Target: MaoC-like domain-containing protein, from Bacteria (possibly one domain of a longer chain): MKTGDEIPSRSFRMTQEIINAWAEVSTDFNPLHVDLEFAQASPFGGTIAHGHIAVSWLSEMLHAFFGRQWLEGGRLFEVKFIAPIKPGDEIIVAGKVTAVEGGRAFCEVWVEKADGQKCVAGKAECRVSD

Starting binder, a nanobody numbered sequentially from its first residue: QVQLVESGGGLVQAGGSLKVSCAASGRTSDIAVLAWFRQAPGKEREFVSGIDGGGDPNYADSVKGRFTISRDNTKNTVSLQMDSLKPEDTAVYYCAAIEFELDGPGRESYIYYWGQGTQVTVSS

A model of the two together, with the target as the first chain:
Amino acid sequence: MKTGDEIPSRSFRMTQEIINAWAEVSTDFNPLHVDLEFAQASPFGGTIAHGHIAVSWLSEMLHAFFGRQWLEGGRLFEVKFIAPIKPGDEIIVAGKVTAVEGGRAFCEVWVEKADGQKCVAGKAECRVSD
Amino acid sequence: QVQLVESGGGLVQAGGSLKVSCAASGRTSDIAVLAWFRQAPGKEREFVSGIDGGGDPNYADSVKGRFTISRDNTKNTVSLQMDSLKPEDTAVYYCAAIEFELDGPGRESYIYYWGQGTQVTVSS
């Protein structure tokens, strides 16, 4: 692994079914996620995905990339939520290695819509095998 | 803390147009949505229009096709162009900023910041 390496991207389609399943598992039933009538009257204009779904997508990509080292001490940090993810959105989860120093890799990571609009941005670091 | 200052309200005749603006200052990096709400006398505050960080707008049904929201992320401003105004649009218009936070494992919060409002009066 070296500076400039792209993390293999992943594509998802956000759906209300995914959001509802996340609500059940997380027990987060905020009506912004699960009540269309409530959410339509909100500034969001409809239901939105839990922010933790995007965090889980980033974590899954990073786990696949770093393997066991991610579980042992990988960090996802400085996560910023730029725009909500909505049912029907086509999503790309991506990242790149920005530095490799002292047995650690540093990454920029993001979640974006297919049109290039960033929804979530963050940083990651993970120990790498020598 | 986010501070919001509205401007541009006033008196206009039915069928006319008016633009209200809102400047956001302070810690604005975590604002997910900027929005307009309104409150007519004797009524509850209601959603009018919102726009996210990517510029994706939404509108209440009562204003679709007549109102246009826009956002300038460089100046941290949001504006609402109101065309074809009706007497029932008479209200105090409030700017709102919605901050999203992860509050810990599995918990999320949406924090609303409000401006003081600007009066819009549409005469018949």

Every structure and outcome described here is a prediction model's opinion of the interface, not a laboratory measurement.

## Mutant 1: Asp56Gln and Leu102Ser

In the starting design, the first baseline, Asp56 in the binder's CDR2 loop formed a salt bridge with the target's Lys86. Leu102, in CDR3, lay against the target's His52 and Phe81. This mutant changed both.

The predicted effect was strongly negative, so the baseline stayed as it was. Gln56 only grazed Lys86. Ser102 hydrogen-bonded to His52 and still touched Phe81, while the binder's Phe100 lost its contact with Gly51. A neutral side chain cannot keep a salt bridge, which probably hurt, but the two edits cannot be separated here.

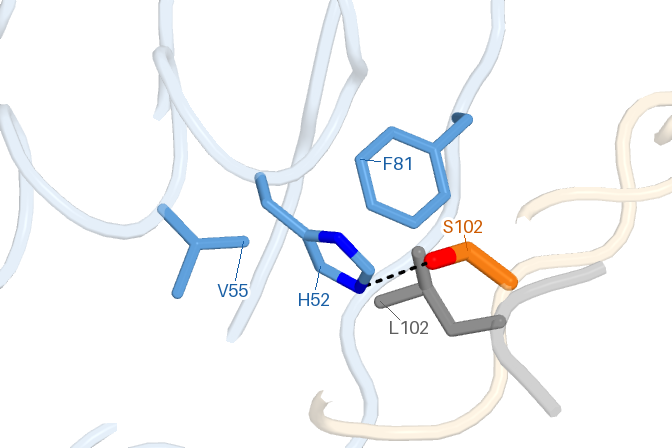
Close-up of Leu102Ser, with the old side chain in gray, the new one in orange and the target's His52, Val55 and Phe81 in blue. In every panel, a dashed line is a polar contact in that particular model; some don't hold up in repeat predictions, and the text doesn't count them.

## Mutant 2: Gly53Arg, Gly106Phe and Tyr110Asp

Gly53 (CDR2) lightly touched the target's Ile82 and Gln117, and Gly106 (CDR3) brushed His52. Tyr110, near the end of CDR3, was more deeply involved, resting on the target's Leu32, Phe44 and Ile48.

The model judged this mutant far less likely to bind, and the baseline was kept. It did not settle on a trustworthy arrangement, so there are no new contacts to interpret. Placing a charged Asp where an aromatic ring had met a largely nonpolar patch is a likely contributor, though the other two edits may share the blame.

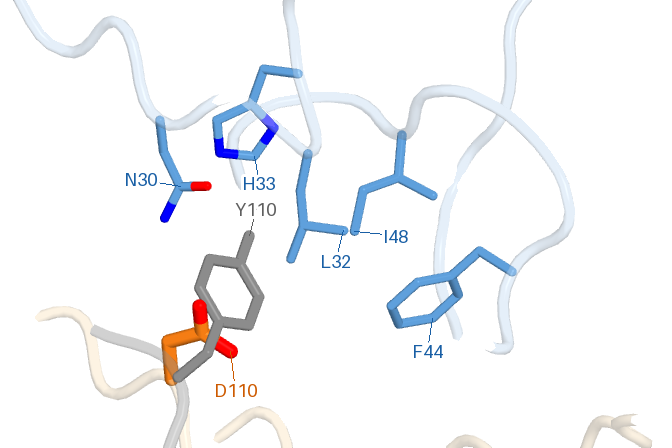
Close-up of Tyr110Asp, with the target's Asn30, Leu32, His33, Phe44 and Ile48.

## Mutant 3: Arg107Ser

Arg107 sat in CDR3 beside Glu108, a residue with many contacts, but itself made only slight contact with the target's His52. This mutant tested its replacement by serine alone.

The edit is predicted to be tolerated, with essentially no change in expected binding. It was not carried forward. Ser107 touched His52 as lightly as Arg107 had. Nearby, Leu102 gained contact with Gly51, while Glu108 lost a hydrogen bond to His52. With so little contact at stake, the long charged side chain was probably dispensable.

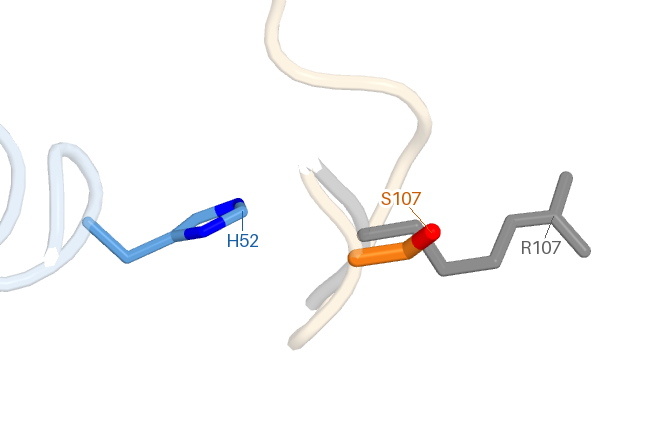
Close-up of Arg107Ser, with the target's His52.

## Mutant 4: Phe100Tyr, Arg107Ser and Glu108Ser

Phe100 (CDR3) lay against the target's Gly51 and Phe81. Glu108 hydrogen-bonded to His33 and His52 and to the backbone of Gly51 and His52, and also rested on His50 and His52, despite sitting near the like-charged Asp28. Arg107Ser returned alongside edits to both.

The combination is predicted to be damaging, and the baseline did not change. Tyr100 kept both contacts and added a hydrogen bond to the backbone of Gly51. Ser107 made a backbone hydrogen bond to His52. Ser108, however, was left with a hydrogen bond to Asp28. Elsewhere, Asp30 gained a salt bridge with Lys80, and Asn58 a hydrogen bond to the backbone of Ser42. The small serine probably could not replace the glutamate's broad set of contacts.

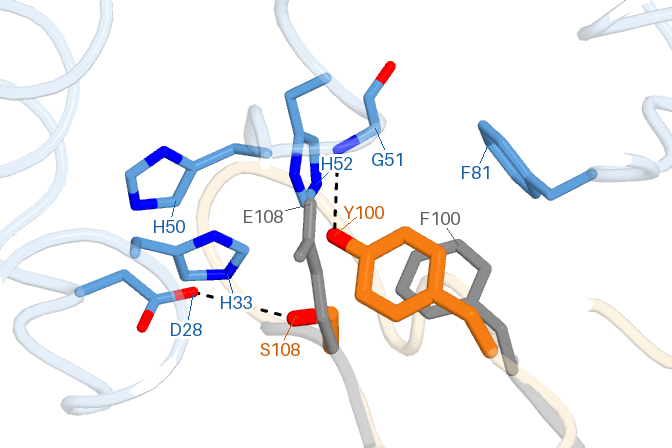
Close-up of Glu108Ser and Phe100Tyr, with the target's Asp28, His33, His50, Gly51, His52 and Phe81.

## Mutant 5: Gly54Glu and Tyr110Lys

Gly54, in CDR2, just reached the target's Ala83 and Gln117. Tyr110 still covered Leu32, Phe44 and Ile48. Here both positions received charged side chains.

The predicted effect was negative by a wide margin, leaving the baseline in place. Glu54 did find partners: a salt bridge with Lys113, plus contact with Ala83 and Gln117. Lys110 stayed against Leu32 and hydrogen-bonded to His33, but lost Phe44 and Ile48. Phe100 moved from Gly51 to Phe44, and Asn58 gained a hydrogen bond to the backbone of Ser42. A charged lysine is likely a poor substitute for tyrosine beside nonpolar residues, and the new salt bridge did not rescue the mutant.

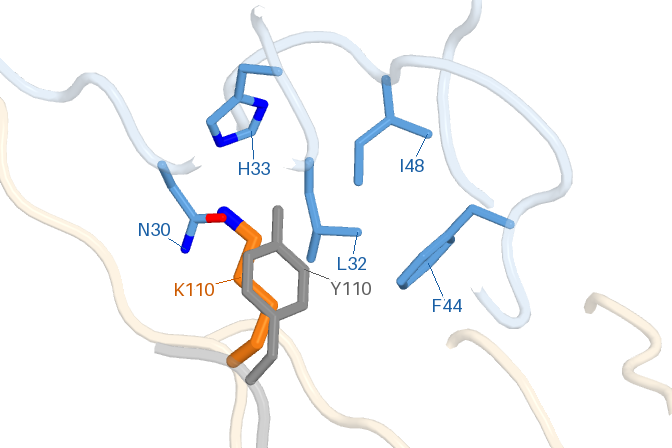
Close-up of Tyr110Lys, with the target's Asn30, Leu32, His33, Phe44 and Ile48.

## Mutant 6: Gly54Thr, Leu102Arg and Tyr110Leu

This mutant combined three positions already seen: Gly54 near Ala83 and Gln117, Leu102 against His52 and Phe81, and Tyr110 on Leu32, Phe44 and Ile48.

By the model, it was less likely to bind, and none of its edits was kept. The whole binder moved somewhat on the target. Thr54 touched Lys113 and Gln117, Arg102 merely skimmed Phe81, and Leu110 held Leu32 and Phe44 but not Ile48. Phe100 left Gly51 for Phe44, Ile48 and Pro84, while Ala35 lost Pro43 and Ile98 lost Phe44. A charged arginine probably suited the space beside Phe81 poorly.

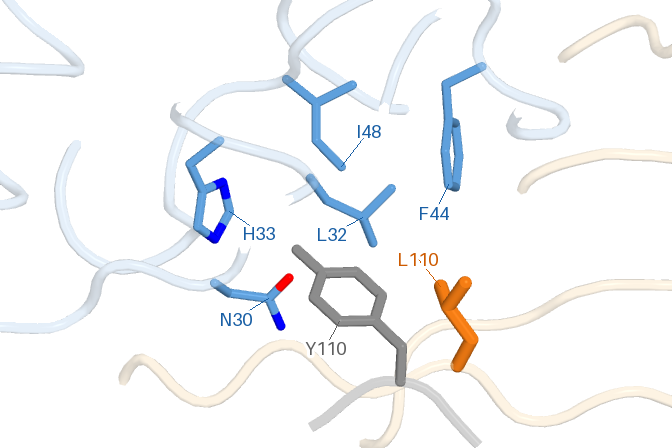
Close-up of Tyr110Leu, with the target's Asn30, Leu32, His33, Phe44 and Ile48.

## Mutant 7: Gly53Gln, Ile98Ser and Gly106Asp

Ile98, at the start of CDR3, rested on the target's Pro43 and Phe44. Gly53 and Gly106 made only their light contacts, with Ile82 and Gln117 and with His52 respectively.

The three edits together are predicted to be severely damaging, so the baseline carried on unchanged. The binder was placed differently, and none of the new side chains held a lasting contact. Serine is smaller and more polar than isoleucine, so it probably gave Pro43 and Phe44 less to rest against. The other edits could also have contributed.

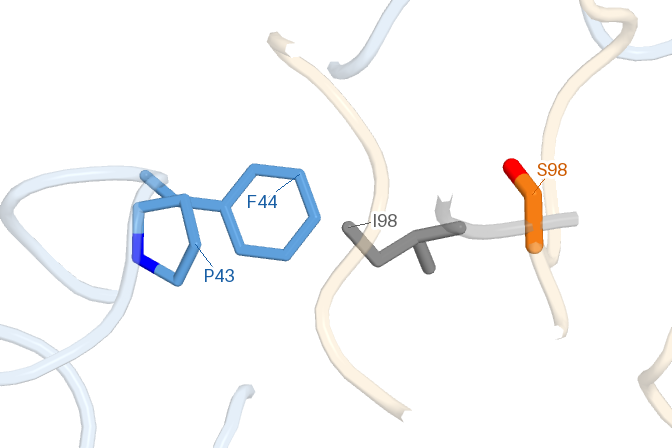
Close-up of Ile98Ser, with the target's Pro43 and Phe44.

## Mutant 8: Phe100Leu, Gly106Glu and Tyr112Arg

Phe100 met Gly51 and Phe81, Gly106 brushed His52, and Tyr112, late in CDR3, touched Pro43 only lightly. All three were replaced.

The predicted effect was negative, and the baseline remained. The binder shifted, taking Leu100 onto Phe44, Phe81, Ala83 and Pro84. Glu106 grazed Asn30, and Arg112 found no stable partner. Asn58 gained Phe44, while Pro105 gained Leu32 and a backbone hydrogen bond to Asn30. Glu108 moved away from Asp28 but lost His50 and its hydrogen bond to the backbone of Gly51. That weakened polar anchoring may have outweighed the leucine's added contacts.

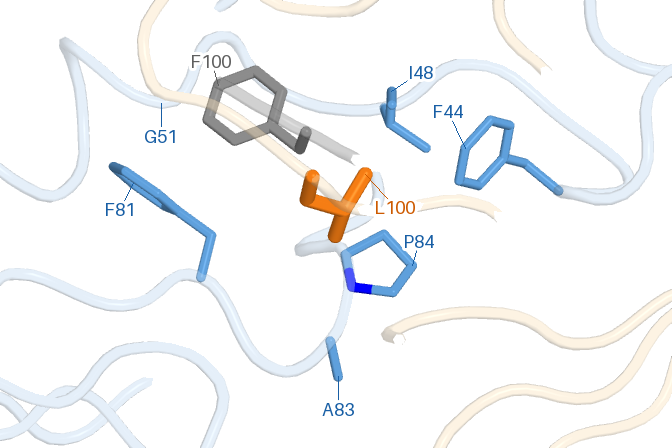
Close-up of Phe100Leu, with the target's Phe44, Ile48, Gly51, Phe81, Ala83 and Pro84.

## Mutant 9: Leu102Gly

Here Leu102, the residue against His52 and Phe81, was changed alone, to a residue with no side chain beyond a hydrogen.

This edit is predicted to be damaging, and Leu102 stayed in the baseline. Gly102 made a backbone hydrogen bond to His52 but lost Phe81. Asp52 also lost Ala83, and Ile98 lost Phe44. As a single edit, it isolates the position: the leucine's nonpolar bulk probably matters.

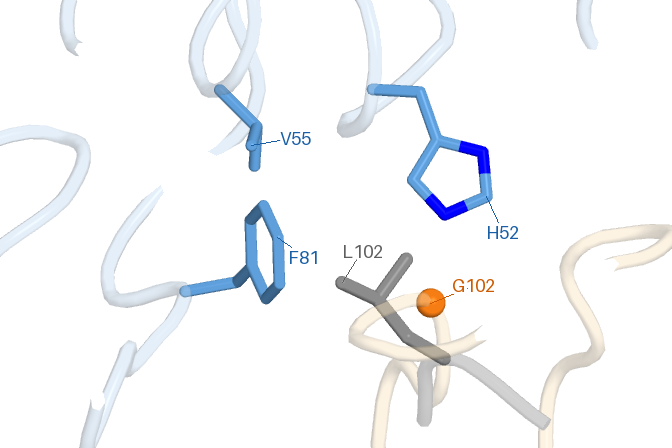
Close-up of Leu102Gly, with the target's His52, Val55 and Phe81.

## Mutant 10: Gly53Met, Leu102Ile and Gly106Leu

This time nonpolar side chains went in at all three positions. Leu102 already contacted His52 and Phe81, while Gly53 and Gly106 had only their faint contacts.

The model considered the mutant less likely to bind, and the baseline was retained. Ile102 kept both of the leucine's contacts, Met53 lay on Ile82, and Leu106 reached Ser26. Asn58 gained a hydrogen bond to the backbone of Ser42, and Pro105 a backbone hydrogen bond to His52. Against that, Asp52 lost Ala83 and Pro84, and Ile98 lost Phe44. These mixed changes do not clearly explain the result or single out an edit.

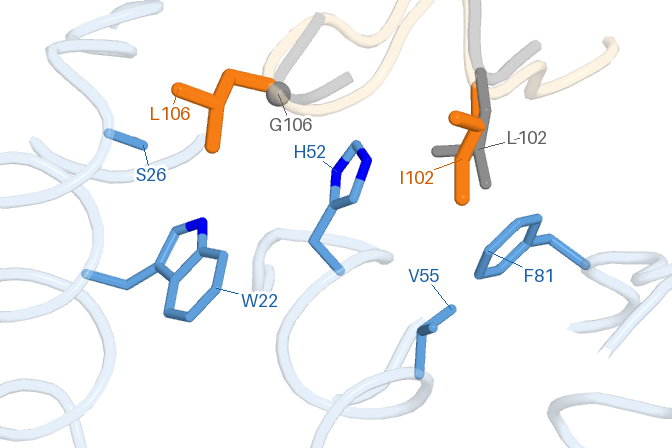
Close-up of Leu102Ile and Gly106Leu, with the target's Trp22, Ser26, His52, Val55 and Phe81.

## Mutant 11: Val33Ala, Asp52Phe and Glu108Met

Val33 (CDR1) rested on Phe44, and Asp52 (CDR2) on Ala83 and Pro84. Glu108 held its hydrogen bonds around His33, Gly51 and His52.

The predicted effect was negative, and large, so the baseline was untouched. The model offered no arrangement reliable enough to read contacts from. Methionine cannot supply the glutamate's charge, which is a plausible part of the loss, but the edits were not tested separately.

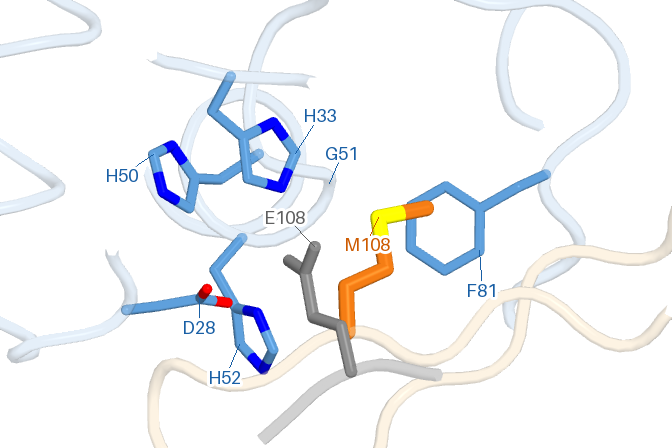
Close-up of Glu108Met, with the target's Asp28, His33, His50, Gly51, His52 and Phe81.

## Mutant 12: Gly54Tyr and Tyr110Val

A large aromatic residue was added at position 54, which had slight contact with Ala83 and Gln117. Another was removed at position 110, where Tyr110 covered Leu32, Phe44 and Ile48.

The pair is predicted to be damaging, and neither edit was adopted. Tyr54 rested on Ala83, Gln117 and Lys118, with a hydrogen bond to the backbone of Lys118. Val110 kept only Leu32. Phe100 swapped Gly51 for Phe44 and Ile48, Asp52 lost Ala83, and Asp56 lost its salt bridge with Lys86. Valine is much smaller than tyrosine, so it probably left part of the nonpolar patch uncovered.

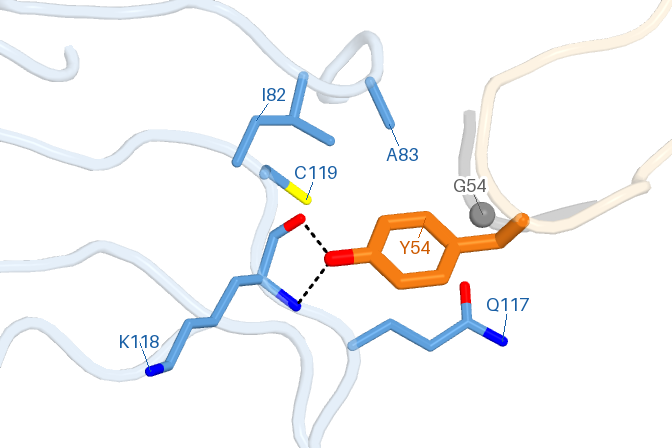
Close-up of Gly54Tyr, with the target's Ile82, Ala83, Gln117, Lys118 and Cys119.

## Mutant 13: Gly106Leu and Arg107Ser

Two neighboring CDR3 residues, each with only a light touch on His52, were changed together. Both edits had appeared before, but not as this pair.

This mutant is predicted to be advantageous, so both edits joined the baseline. Leu106 settled against Ser26, and Ser107 made a backbone hydrogen bond to His52, though Glu108 lost one of its own to that residue. Since Arg107Ser alone had made no real difference, the gain probably depended on Leu106's added nonpolar surface, either by itself or in combination with Ser107.

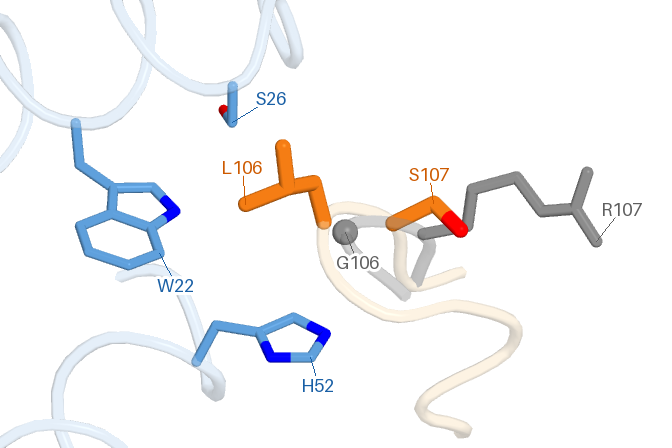
Close-up of Gly106Leu and Arg107Ser, with the target's Trp22, Ser26 and His52.

## Mutant 14: Gly53Gln and Gly104Tyr

In the updated baseline, Gly53 shared a backbone-to-backbone hydrogen bond with Ile82, and Gly104 (CDR3) made a backbone hydrogen bond to His52. This mutant gave both glycines large side chains.

The model rated it far less likely to bind, and both glycines were kept. Gln53 lay on Ile82 without the backbone bond, and Tyr104 had no steady partner. Asp30 gained a salt bridge with Lys80, and Leu106 gained His52. However, Asp52 lost Pro84, Ser107 lost its backbone bond to His52, and Tyr110 lost His33. Added bulk probably disturbed places where the backbone itself had met the target.

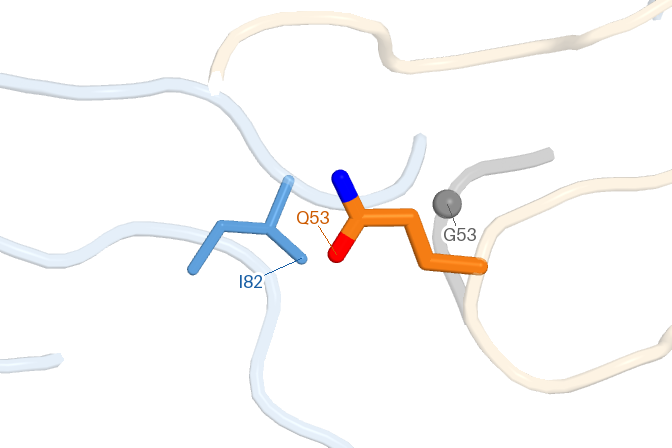
Close-up of Gly53Gln, with the target's Ile82.

## Mutant 15: Ala32Leu

Ala32, in the binder's CDR1, just touched the target's Ile82. The single edit here replaced it with a larger nonpolar residue.

The predicted effect was positive, and Ala32Leu entered the baseline. The binder's new Leu32 spread over the target's Phe44, Phe81, Ile82, Ala83 and Pro84. The added nonpolar surface likely suits this mostly nonpolar area, and no other edit shares the credit.

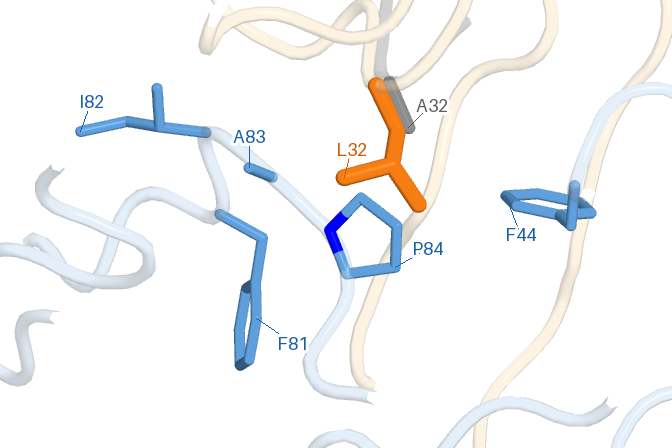
Close-up of Ala32Leu, with the target's Phe44, Phe81, Ile82, Ala83 and Pro84.

## Mutant 16: Gly54Ala, Glu99Thr and Phe100Leu

Gly54 lightly touched Ile82, Ala83 and Gln117. Glu99, in CDR3, had no steady contact with the target, and Phe100 lay on Gly51 and Phe81.

Together these edits are predicted to be advantageous, and all three were carried forward. Ala54 rested on Gln117, Thr99 remained without a steady partner, and Leu100 kept Phe81 but lost Gly51. Ser29 gained a hydrogen bond to Lys80, Asp30 touched Lys80, and Val33 gained Pro43. Asp52 lost Ala83, Gly53 its backbone bond with Ile82, and Asn58 its hydrogen bond to the backbone of Pro43. The contacts do not settle why the trade was favorable, or which edit helped.

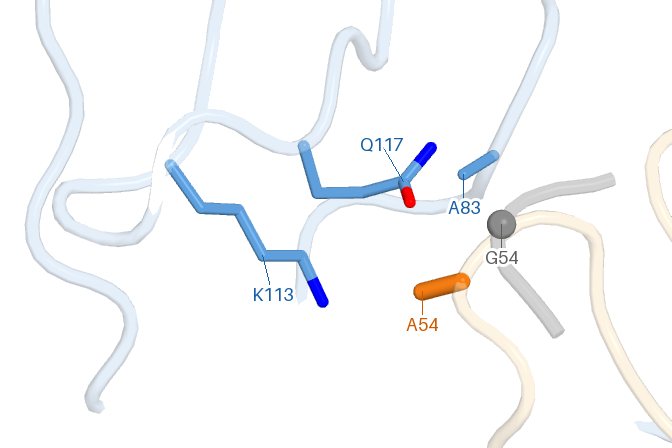
Close-up of Gly54Ala, with the target's Ala83, Lys113 and Gln117.

## Mutant 17: Asp30Leu, Glu108Leu and Tyr110Leu

Asp30 (CDR1) lay against Lys80 and Phe81. Glu108 rested on His50 and His52 and hydrogen-bonded to the backbone of Gly51 and His52. Tyr110 contacted Leu32, His33, Phe44 and Ile48. All three became leucine.

The predicted effect was strongly negative, and the baseline kept its original residues. Leu30 touched only Lys80, Leu108 lay on Gly51, His52 and Phe81, and Leu110 was reduced to Phe44. Leu106 gained a backbone hydrogen bond to His52, but Ser29 lost Lys80, Gly53 its backbone bond to Gln117, and Asp56 its salt bridge with Lys86. Leucine cannot replace the polar interactions of glutamate, a likely part of the loss.

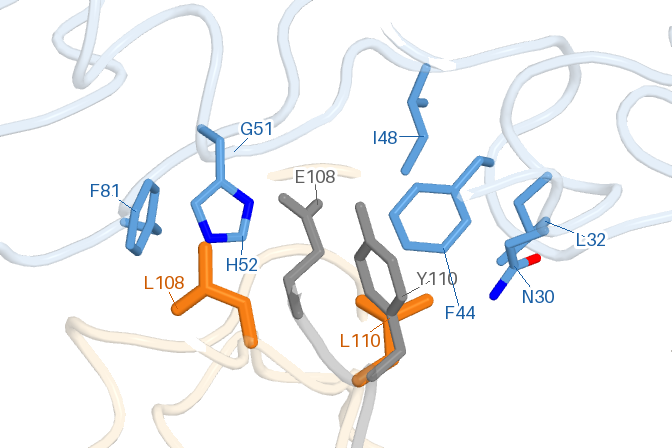
Close-up of Glu108Leu and Tyr110Leu, with the target's Asn30, Leu32, Phe44, Ile48, Gly51, His52 and Phe81.

## The final design

The best design was Mutant 16, which combined Ala32Leu, Gly54Ala, Glu99Thr, Phe100Leu, Gly106Leu and Arg107Ser. The model considered it far more likely to bind than the starting design.

Final binder: QVQLVESGGGLVQAGGSLKVSCAASGRTSDILVLAWFRQAPGKEREFVSGIDGAGDPNYADSVKGRFTISRDNTKNTVSLQMDSLKPEDTAVYYCAAITLELDGPLSESYIYYWGQGTQVTVSS

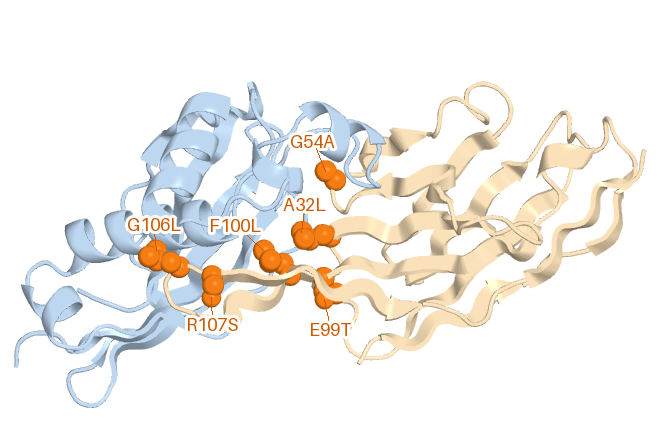
The whole final complex, with the target in pale blue, the binder in pale orange and the side chains that differ from the start shown as orange spheres.

## What this target wants from a binder

The predictions favor nonpolar cover over the target's Pro43, Phe44 and Phe81. Leucine at position 32 has the clearest support because it was tested alone. Leu102 is also well supported: glycine alone was damaging there, and no mutant replacing this leucine improved the prediction. Ile98 appears useful against Pro43 and Phe44, although its serine edit came with others.

Position 110 favors a broad aromatic side chain. Asp, Lys, Leu and Val all appeared in losing mutants, always with companion edits. Glu108 seems worth keeping for its hydrogen bonds around Gly51 and His52, since Ser, Met and Leu all accompanied losses. Asp56, which pairs with the positively charged Lys86, looks valuable for the same cautious reason.

Small residues suit parts of CDR2. Every mutant that enlarged Gly53 fared worse, and at position 54 alanine appeared in a winning mutant while Glu, Thr and Tyr appeared in losing ones. At position 106, leucine succeeded with Ser107 but not alongside Gly53Met and Leu102Ile, so its benefit may depend on context. The same holds for leucine at position 100, which appeared in both a losing and a winning mutant.

Overall, the predictions favor filling nonpolar gaps while preserving the polar anchors. They advise against putting charge on the nonpolar patch, bulk on Gly53, or trusting one new contact to make up for several lost ones.